# Side-chain preferences at a minibinder interface with an HTH cro/C1-type domain-containing protein

The site on this target, an HTH cro/C1-type domain-containing protein, poses a mixed chemical problem. A binder has to cover leucine-rich helices, satisfy the backbone of an exposed strand and accommodate acidic side chains that are costly to remove from water.

Target sequence: MTDQDSNKRGQIAERLKEARKLAGLSQGHVARILGLHRPSVSEIEAGNRRVSADELAKLAGLYDVSVAWLLREVPDSVDAEDPRLELAARELSKLKPEDLQRLLKLLAVMRNDKDEGGDS

Starting minibinder: SNAEVFKKIFEMLKKLLEESGEDSPNMRKLKRTIQKIIDNAEEKGRFIPYDLYEAFGLAFILIEEVEDIEVKVFLIILRGALRLILKAIEQ

This is the structural model for those sequences.
């Protein structure tokens, strides 16, 4: 048990709190979904209660974040040329500004569809 | 390079979000966070995962907040790009 482990738990608690707020969920709503008492969610977010692996997985899924991010299992920084990122870069390189502009023009036409669309 | 691809995507999406005229606290924070991601990639050649997760979470919230379908599309694309990068880092 080191100060590093204590600091890690405090970081997890803060990330859980931030993720919940970003998901737009109240502590009470989260507690109901997970079958927890509401004070348990508050205590987890304060770092005063350990979160179990099962609870962490459920919270990650509920907040649409990864368990790895919640646990700070990723490094503090990553080389932008890291080979693990090659597939992501390849897929993202297919997204061209011209294609986005075409999509936006289509969406604009669809949004501007007015009462005229009722004629035949 | 991979880093250049990521920088260009984030710059494009940030520019599109700026041109949309959406101005809310969460949108301003997202734009600043995207700029931090771009700057770290360009100046230091590195991503800071915390910034990626913050932008991901802000995009998630903003998709529900904004009414403009074009802005929603930009945010969905941004969230997808961030998810691809984050999943790769999590390996």
């Amino acid at each position: 048990m080191t100060d590093q482990d204590s600091n890690k738990r405090g970081q997890i608690a803060e990330r859980l709190k931030e993720a919940r707020k970003l998901a737009g969920l109240s502590q009470g709503h989260v507690a109901r979904i997970l079958g927890l008492h509401r004070p348990s969610v508050s205590e987890i977010e304060a770092g005063n209660r350990r979160v179990s692996a099962d609870e962490l997985a459920k919270l990650a899924g509920l907040y649409d974040v990864s368990v790895a991010w919640l646990l700070r299992e990723v490094p503090d920084s990553v080389d932008a040329e890291d080979p693990r990122l090659e597939l992501a870069a390849r897929e993202l390189s297919k997204l061209k500004p011209e294609d986005l502009q075409r999509l936006l023009k289509l969406l604009a036409v669809m949004r501007n569809d007015k009462d005229e669309g009722g004629d035949s | 390079s991979n880093a250049e691809v990521f920088k260009k995507i984030f710059e494009m999406l940030k520019k599109l979000l700026e041109e949309s005229g959406e101005d809310s606290p969460n949108m301003r924070k997202l734009k600043r966070t995207i700029q931090k991601i771009i700057d770290n990639a360009e100046e230091k050649g590195r991503f800071i995962p915390y910034d990626l997760y913050e932008a991901f979470g802000l995009a998630f919230i903003l998709i529900e907040e904004v009414e403009d379908i074009e802005v929603k599309v930009f945010l969905i694309i941004l969230r997808g790009a961030l998810r691809l990068i984050l999943k790769a880092i999590e390996q």

None of these binders has been made or assayed; all structures and outcomes are computed.

The 91-residue binder lays helices 1 and 4 against the target's helices, pairs a short strand with the target's strand and extends the interface through helix 3. Each variant is built on and compared with the template, meaning the best design at that point. Residues belong to the binder unless labelled as the target's.

## The binder's termini

The p.Asn2Glu variant is probably a worse binder than the template, according to the prediction. Asn2, at the start of helix 1, makes a backbone hydrogen bond to target Glu81 and rests against target Ala89. The variant cannot be placed reliably on the target, so its contacts are unknown. Repulsion between the new carboxylate and target Glu81 and Glu86 is a plausible cause.

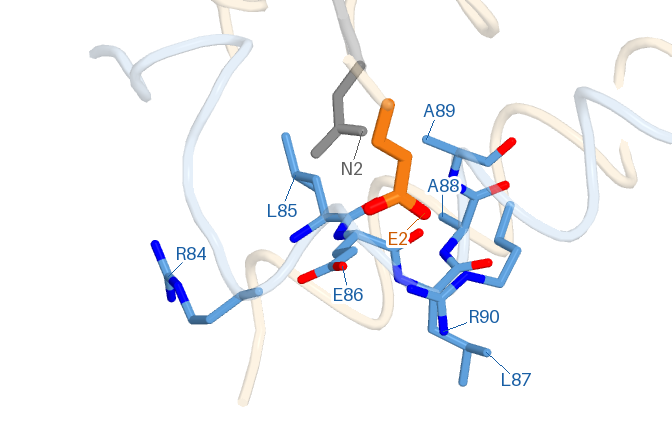
The p.Asn2Glu variant is laid onto the template's pose near target Leu85, Glu86 and Ala89, with the old side chain gray, the new one orange and target residues blue. Each close-up shows one of several predicted models, with close polar atoms joined by dashes; a bond that most other predictions lack is treated as absent in the text.

Next to the template, the p.Glu90Gln variant is predicted to bind about equally well. Glu90, at the end of helix 4, hydrogen-bonds to target Ser66 and touches target Ala68. Glutamine instead meets target Trp69 and Arg72, with a backbone hydrogen bond to the latter. The exchange appears even, and the template is retained.

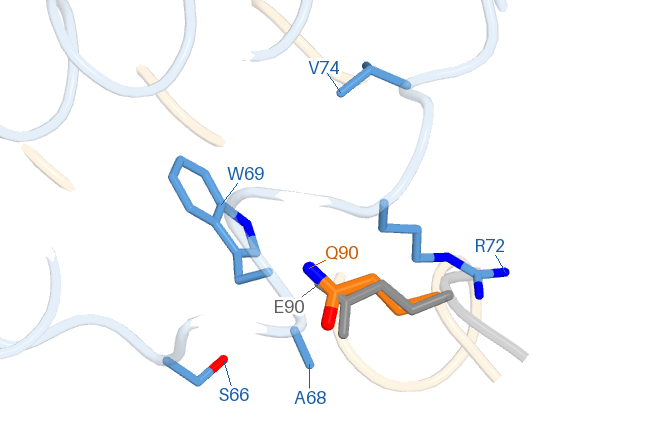
The p.Glu90Gln mutation is shown with target Ser66, Ala68, Trp69 and Arg72.

The p.Ile89Leu mutation, compared with the template, is predicted to preserve affinity. Both isomers touch target Val78 and make a backbone hydrogen bond to target Arg84, but leucine trades target Val74 for target Leu85. This end of helix 4 seems to accept either aliphatic shape, and Ile89 stays.

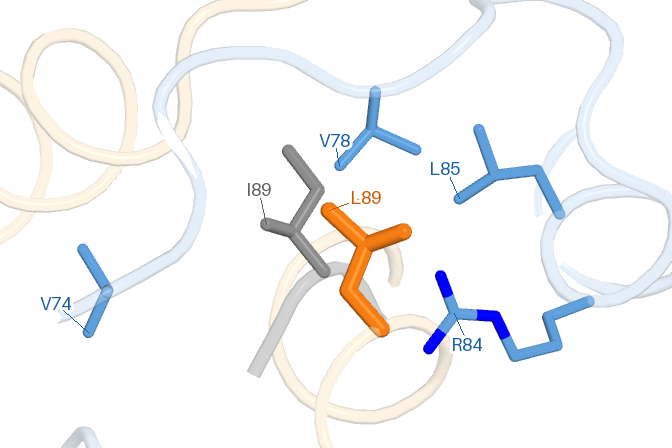
The p.Ile89Leu mutation is shown among target Val74, Val78, Arg84 and Leu85.

## The target's helices and strand edge

When p.Ile9Thr/p.Phe74Arg is introduced into the template, modelled binding improves. In helix 1, Thr9 keeps the isoleucine's contact with target Leu92 but gives up target Leu95. In helix 4, Arg74 lies against target Leu104, as phenylalanine does. Elsewhere, Asn2 gains a hydrogen bond to target Glu86. More polar side chains may suit these positions, although the contacts do not clearly explain the gain. Both mutations enter the template.

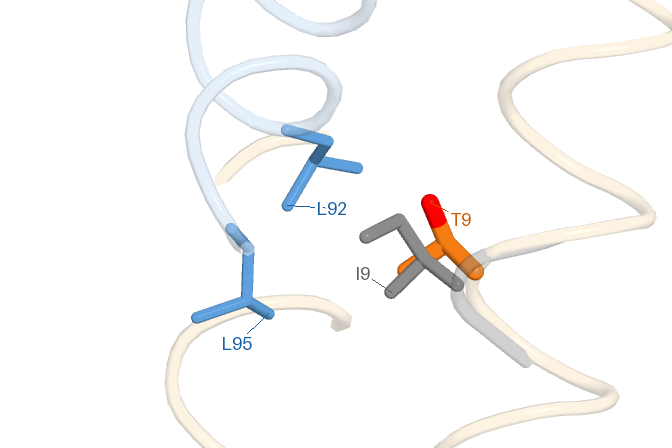
The p.Ile9Thr mutation is shown beside target Leu92 and Leu95.

The p.Leu13Phe/p.Pro49Val pair is expected to strengthen the complex. Leu13 in helix 1 only grazes target Leu95 and Leu100, whereas phenylalanine settles against target Leu95. At the start of helix 3, Val49 keeps the proline's contacts with target Val74 and Ser77 and adds packing and a main-chain hydrogen bond with target Asp76. Valine has the backbone NH that proline lacks, which may extend the strand pairing. Either mutation could be responsible, and both are carried forward.

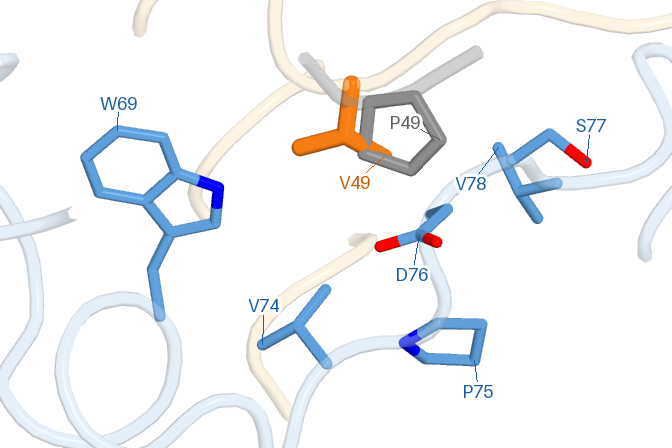
The p.Pro49Val mutation is shown alongside target Val74, Pro75, Asp76 and Ser77.

The prediction for p.Tyr53Gln/p.Val73Tyr is a probably neutral change. Gln53 in helix 3 still touches target Val65 and Trp69 but lacks the tyrosine's hydrogen bond to target Ser66. Tyr73 in helix 4 meets target Leu107 just as valine does, and the salt bridge from Glu70 to target Arg111 disappears. The larger ring finds no new partner, and the pair is not adopted.

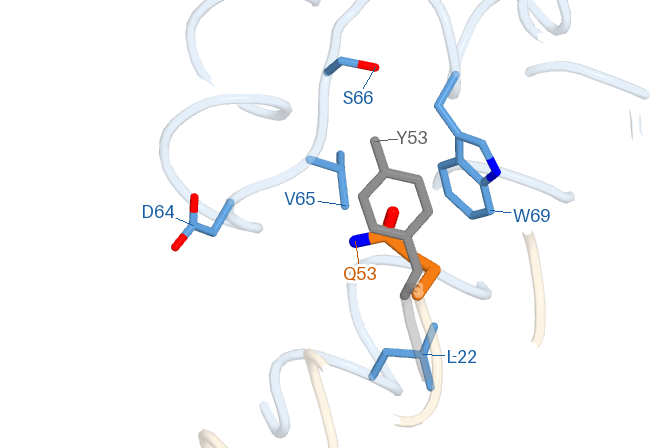
The p.Tyr53Gln mutation is shown with target Val65, Ser66 and Trp69.

Next to the template, the p.Asn2Arg/p.Val5Leu variant has about the same computed affinity. Arg2 retains the asparagine's contacts and adds others, including salt bridges to target Glu81 and Glu86. One turn along helix 1, Val5 touches target Ala89, Leu92 and Ser93, while leucine reaches only the serine. Better charge pairing may offset poorer packing. The template is unchanged.

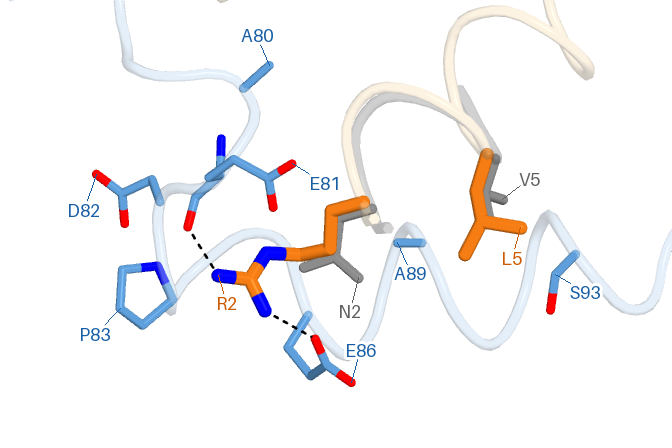
The p.Asn2Arg/p.Val5Leu pair is shown with target Glu81, Glu86, Ala89 and Ser93.

Compared with the template, p.Glu70Trp/p.Val73Leu is predicted to maintain affinity. Glu70 in helix 4 touches target Leu104 and pairs with target Arg111. Tryptophan replaces these interactions with packing across target Leu107, Ala108 and Arg111, while Leu73 has less contact with target Leu107 than valine does. The added nonpolar surface may simply repay those losses, and neither mutation is kept.

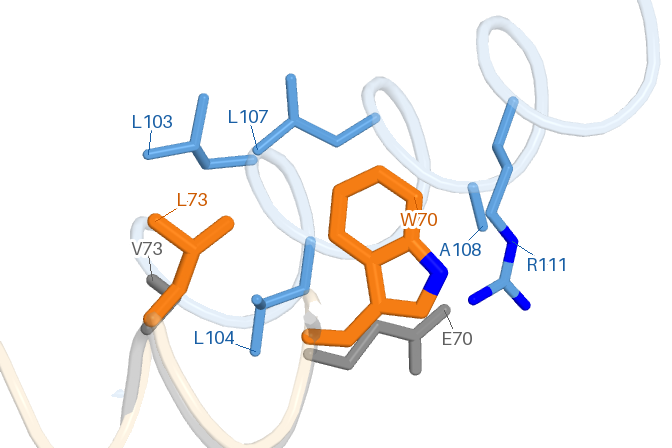
The p.Glu70Trp/p.Val73Leu pair is shown against target Leu104, Leu107, Ala108 and Arg111.

## The strand pairing and the flanking helices

When p.Phe47Tyr/p.Arg83Leu is introduced, predicted binding declines. Tyr47 preserves the strand's main-chain hydrogen bond to target Val78 but loses the phenylalanine's contact with target Leu85. In helix 4, Leu83 forfeits the salt bridge to target Asp64 and finds no stable replacement. The missing charge pair is a reasonable explanation, although the added hydroxyl may also contribute. The template stands.

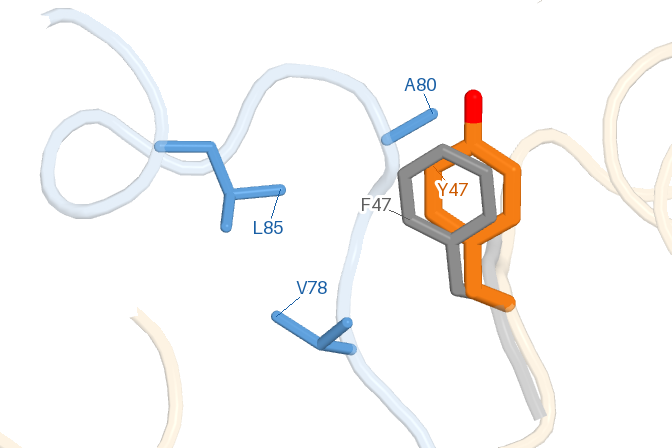
The p.Phe47Tyr mutation is shown with target Val78, Ala80 and Leu85.

The p.Leu16Val/p.Leu84Ile pair is expected to leave the strength of the complex unchanged. Val16 in helix 1 firms up a marginal contact with target Leu100, although Ile77 loses its own contact there. Position 84 in helix 4 shifts from target Leu92 to target Ala88. These conservative mutations seem only to redistribute nonpolar packing and are set aside.

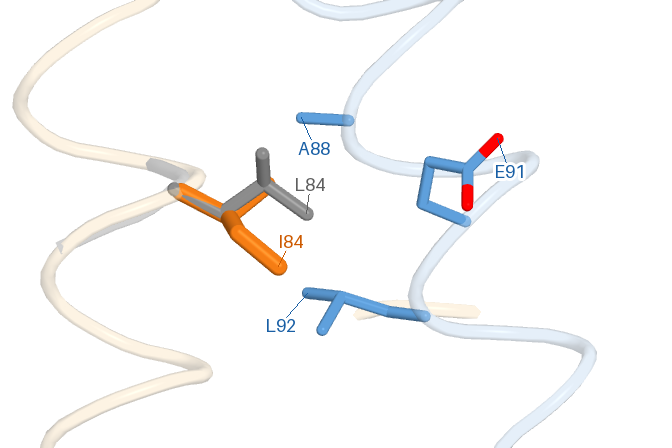
The p.Leu84Ile mutation is shown beside target Ala88, Glu91 and Leu92.

As modelled, p.Tyr53Gly/p.Glu90Lys is probably a worse binder. Glycine removes the ring that covers target Val65 and Trp69, and Lys90 merely brushes target Val74. Both original residues hydrogen-bond to target Ser66, and neither replacement does. Neighbouring Tyr50 and Glu54 also lose contacts, perhaps because glycine loosens helix 3. The two effects cannot be separated, and the variant is dropped.

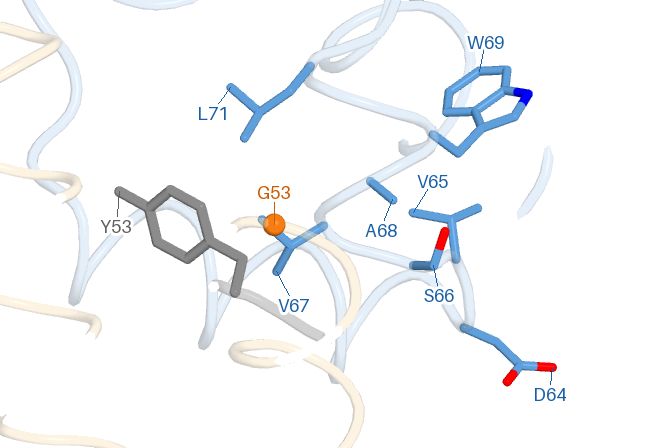
The p.Tyr53Gly mutation is shown near target Val65, Ser66 and Trp69.

Next to the template, the p.Val49Gly/p.Ala81Ile variant is predicted to bind far worse. Gly49 keeps the main-chain hydrogen bond to target Asp76 but loses the valine's packing against target Val74, Asp76 and Ser77. Ile81 in helix 4 presses on target Leu92, which alanine scarcely reaches, while Ile77 leaves target Leu95 and Glu70 loses its salt bridge. Lost packing at position 49, crowding at position 81 or both could account for the large penalty. Neither mutation is retained.

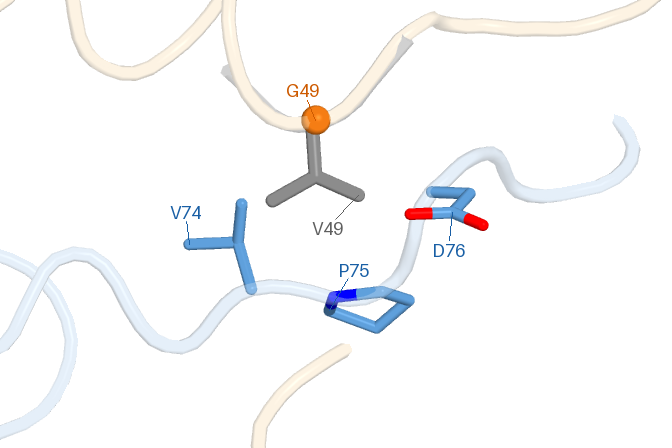
The p.Val49Gly mutation is shown with target Val74, Pro75 and Asp76, with the template laid onto the variant's pose.

## The patch around target Asp64 and Ser66

The p.Phe56Leu mutation, compared with the template, is predicted to enhance affinity. Both side chains project from helix 3 onto target Asp64, so the direct contact does not explain the difference. Nearby, Tyr53 gains a hydrogen bond to the backbone of target Ser66, suggesting that the smaller residue lets the helix sit more comfortably. Leu56 joins the template.

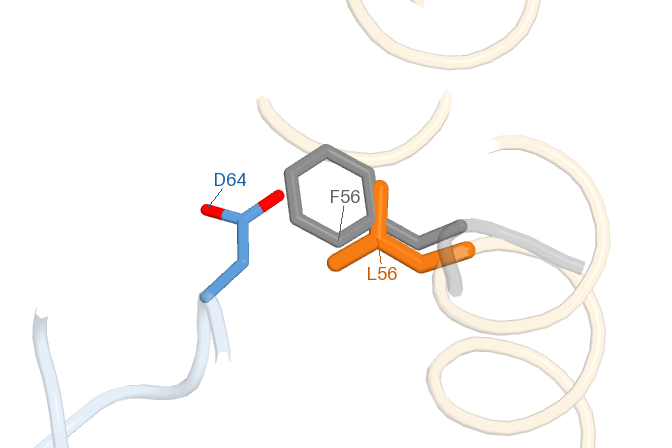
The p.Phe56Leu mutation is shown next to target Asp64.

When p.Phe13Gln/p.Glu90Arg is introduced, computed binding declines. Gln13 only skims target Leu95, where phenylalanine packs. Arg90 touches target Ser66 without the glutamate's hydrogen bond, and Arg79 loses a salt bridge to target Asp64. A polar amide may be a poor partner for leucine, and a cation may be unsuited to position 90, but neither cause is isolated. The template is kept.

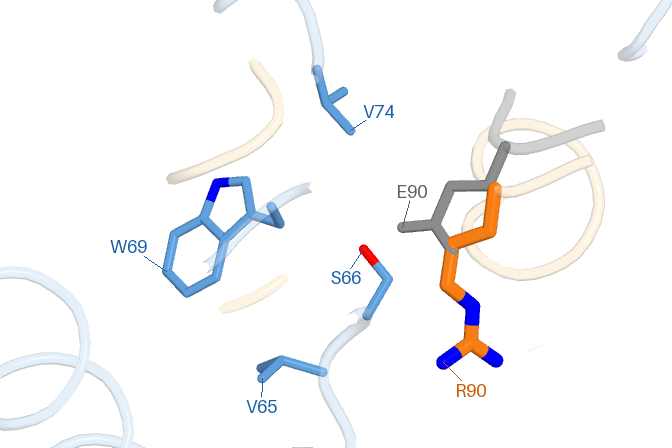
The p.Glu90Arg mutation is shown with target Val65, Ser66, Trp69 and Val74.

The p.Phe60Asn mutation is expected to strengthen the complex. Phe60 in helix 3 makes only glancing contact with target Ala23, whereas asparagine hydrogen-bonds to target Asp64. A small donor facing the carboxylate appears more useful than an underused ring, even though the salt bridge from Arg79 to that same aspartate is lost. This variant becomes the template.

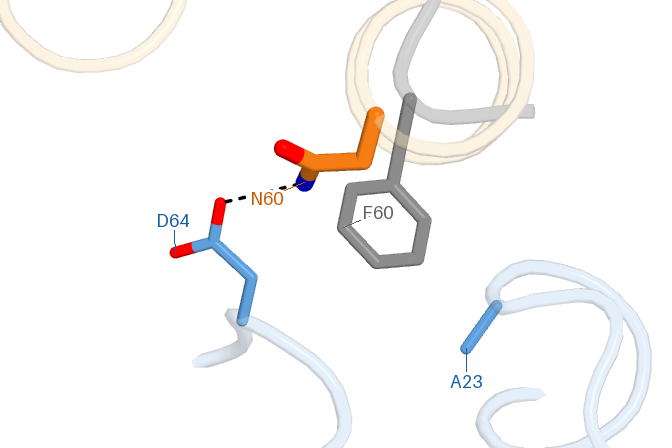
The p.Phe60Asn mutation is shown with target Ala23 and Asp64.

## Binder helix 1 and the short strand

The prediction marks p.Val5Phe/p.Gly45Met as probably a far worse binder. In the template, Val5 fits against target Ala89, Leu92 and Ser93, and loop residue Gly45 shares a main-chain hydrogen bond with target Ala80. No dependable bound arrangement emerges for the variant, which is discarded. The ring may be too bulky, or the loop may need a conformation that favors glycine.

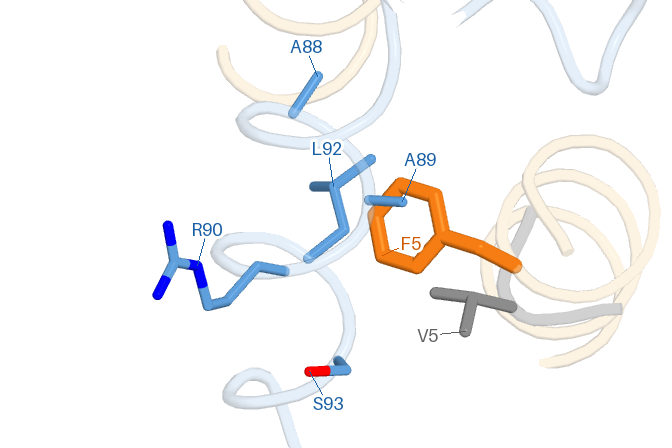
The p.Val5Phe mutation is shown near target Ala89, Leu92 and Ser93, with the variant laid onto the template's pose.

Next to the template, the p.Ile48Thr/p.Arg83Lys variant is modelled as binding equally well. Strand position 48 hardly engages target Asp76 and Ser77 with either side chain. Lys83 preserves the salt bridge to target Asp64, although Leu56 loses contact with that residue. Either cation apparently serves at position 83, and the template stays as it is.

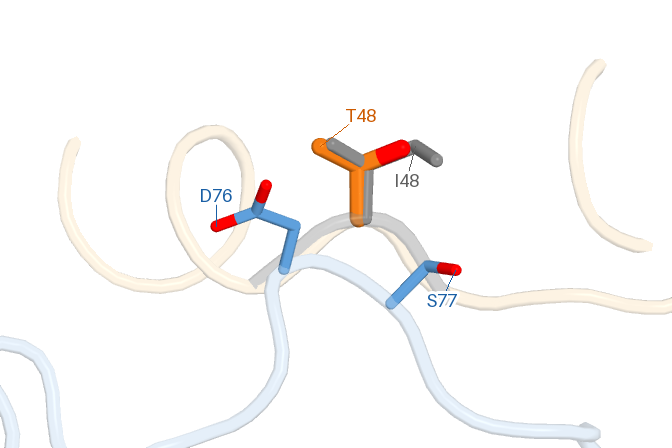
The p.Ile48Thr mutation is shown beside target Asp76 and Ser77.

Compared with the template, p.Asn2Gln/p.Ile77Leu is predicted to preserve affinity. The longer Gln2 keeps the asparagine's contacts and adds hydrogen bonds to the backbone of target Ala80 and Asp82. In helix 4, Leu77 gives up the isoleucine's contact with target Leu95 and only approaches target Leu100. The gain and loss may cancel, and the pair is not carried forward.

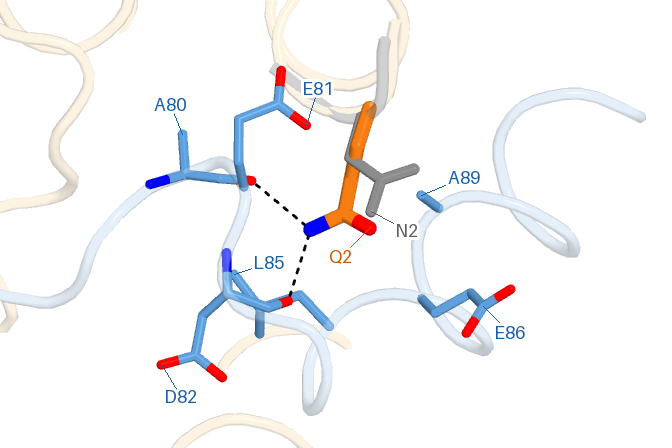
The p.Asn2Gln mutation is shown with target Ala80, Glu81, Asp82 and Ala89.

When p.Val5Thr/p.Phe47Leu is introduced, predicted binding holds steady. Threonine, similar in shape to valine, retains target Ala89 and Ser93 but loses target Leu92. Leu47 keeps the main-chain bond to target Val78 without the ring's packing against target Val78, Ala80 and Leu85. New contacts from Asn2 to target Glu86 and from Phe6 to target Ala80 may compensate. The template is again retained.

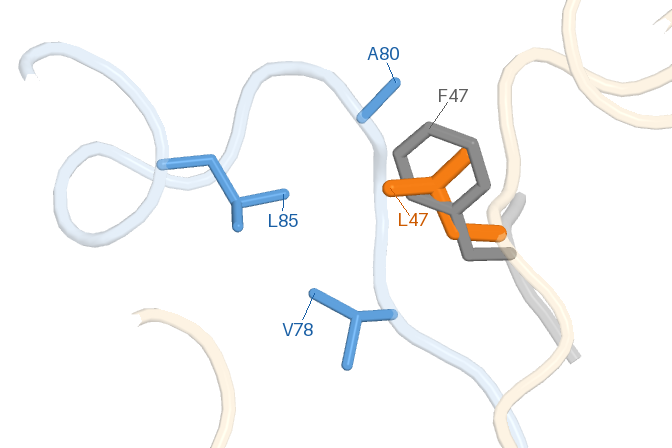
The p.Phe47Leu mutation is shown with target Val78, Ala80 and Leu85.

## The whole interface

The best design overall is p.Ile9Thr/p.Leu13Phe/p.Pro49Val/p.Phe56Leu/p.Phe60Asn/p.Phe74Arg. It is predicted to bind far better than the starting design, and its interface is modelled with confidence.

Final sequence: SNAEVFKKTFEMFKKLLEESGEDSPNMRKLKRTIQKIIDNAEEKGRFIVYDLYEALGLANILIEEVEDIEVKVRLIILRGALRLILKAIEQ

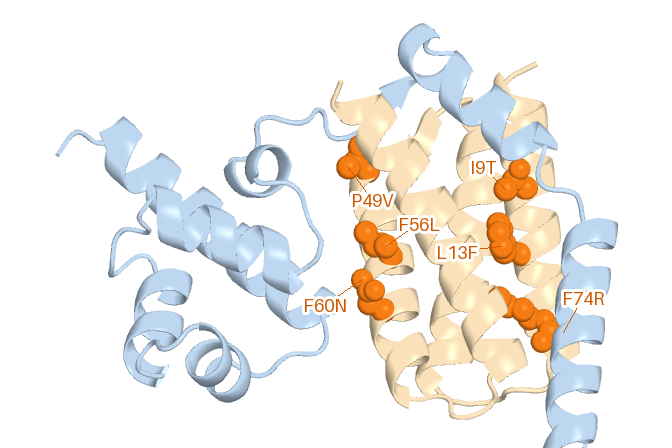
The final complex is shown with the target pale blue, the binder pale orange and the side chains that differ from the start as orange spheres.

The predictions favor a nonpolar face against the target's leucine-rich helices, supplied by Val5, Phe6, Met12, Phe13, Ile77, Leu84 and Ile85. Polar Thr9 and Arg74 fit alongside it, though their benefit is seen only as a pair. Gly45, Phe47 and Val49 provide main-chain hydrogen bonds to target Ala80, Val78 and Asp76, respectively, and position 49 appears best served by a residue with both a backbone NH and a nonpolar side chain.

The clearest preferences surround target Asp64, where single mutations favor leucine at position 56 and asparagine at position 60 over phenylalanine. Paired mutations also point to a cation at position 83 and to a side chain at position 53 long enough to reach target Val65 and Trp69. Position 2 accepts an amide or arginine, and position 90 accepts glutamate or glutamine.

The predictions argue against a negative charge at position 2. With less certainty, because the mutations come in pairs, they also disfavor glycine at positions 49 and 53, a polar residue at 13, a cation at 90, loss of the charge at 83, an aromatic ring at 5 and added bulk at 45 or 81.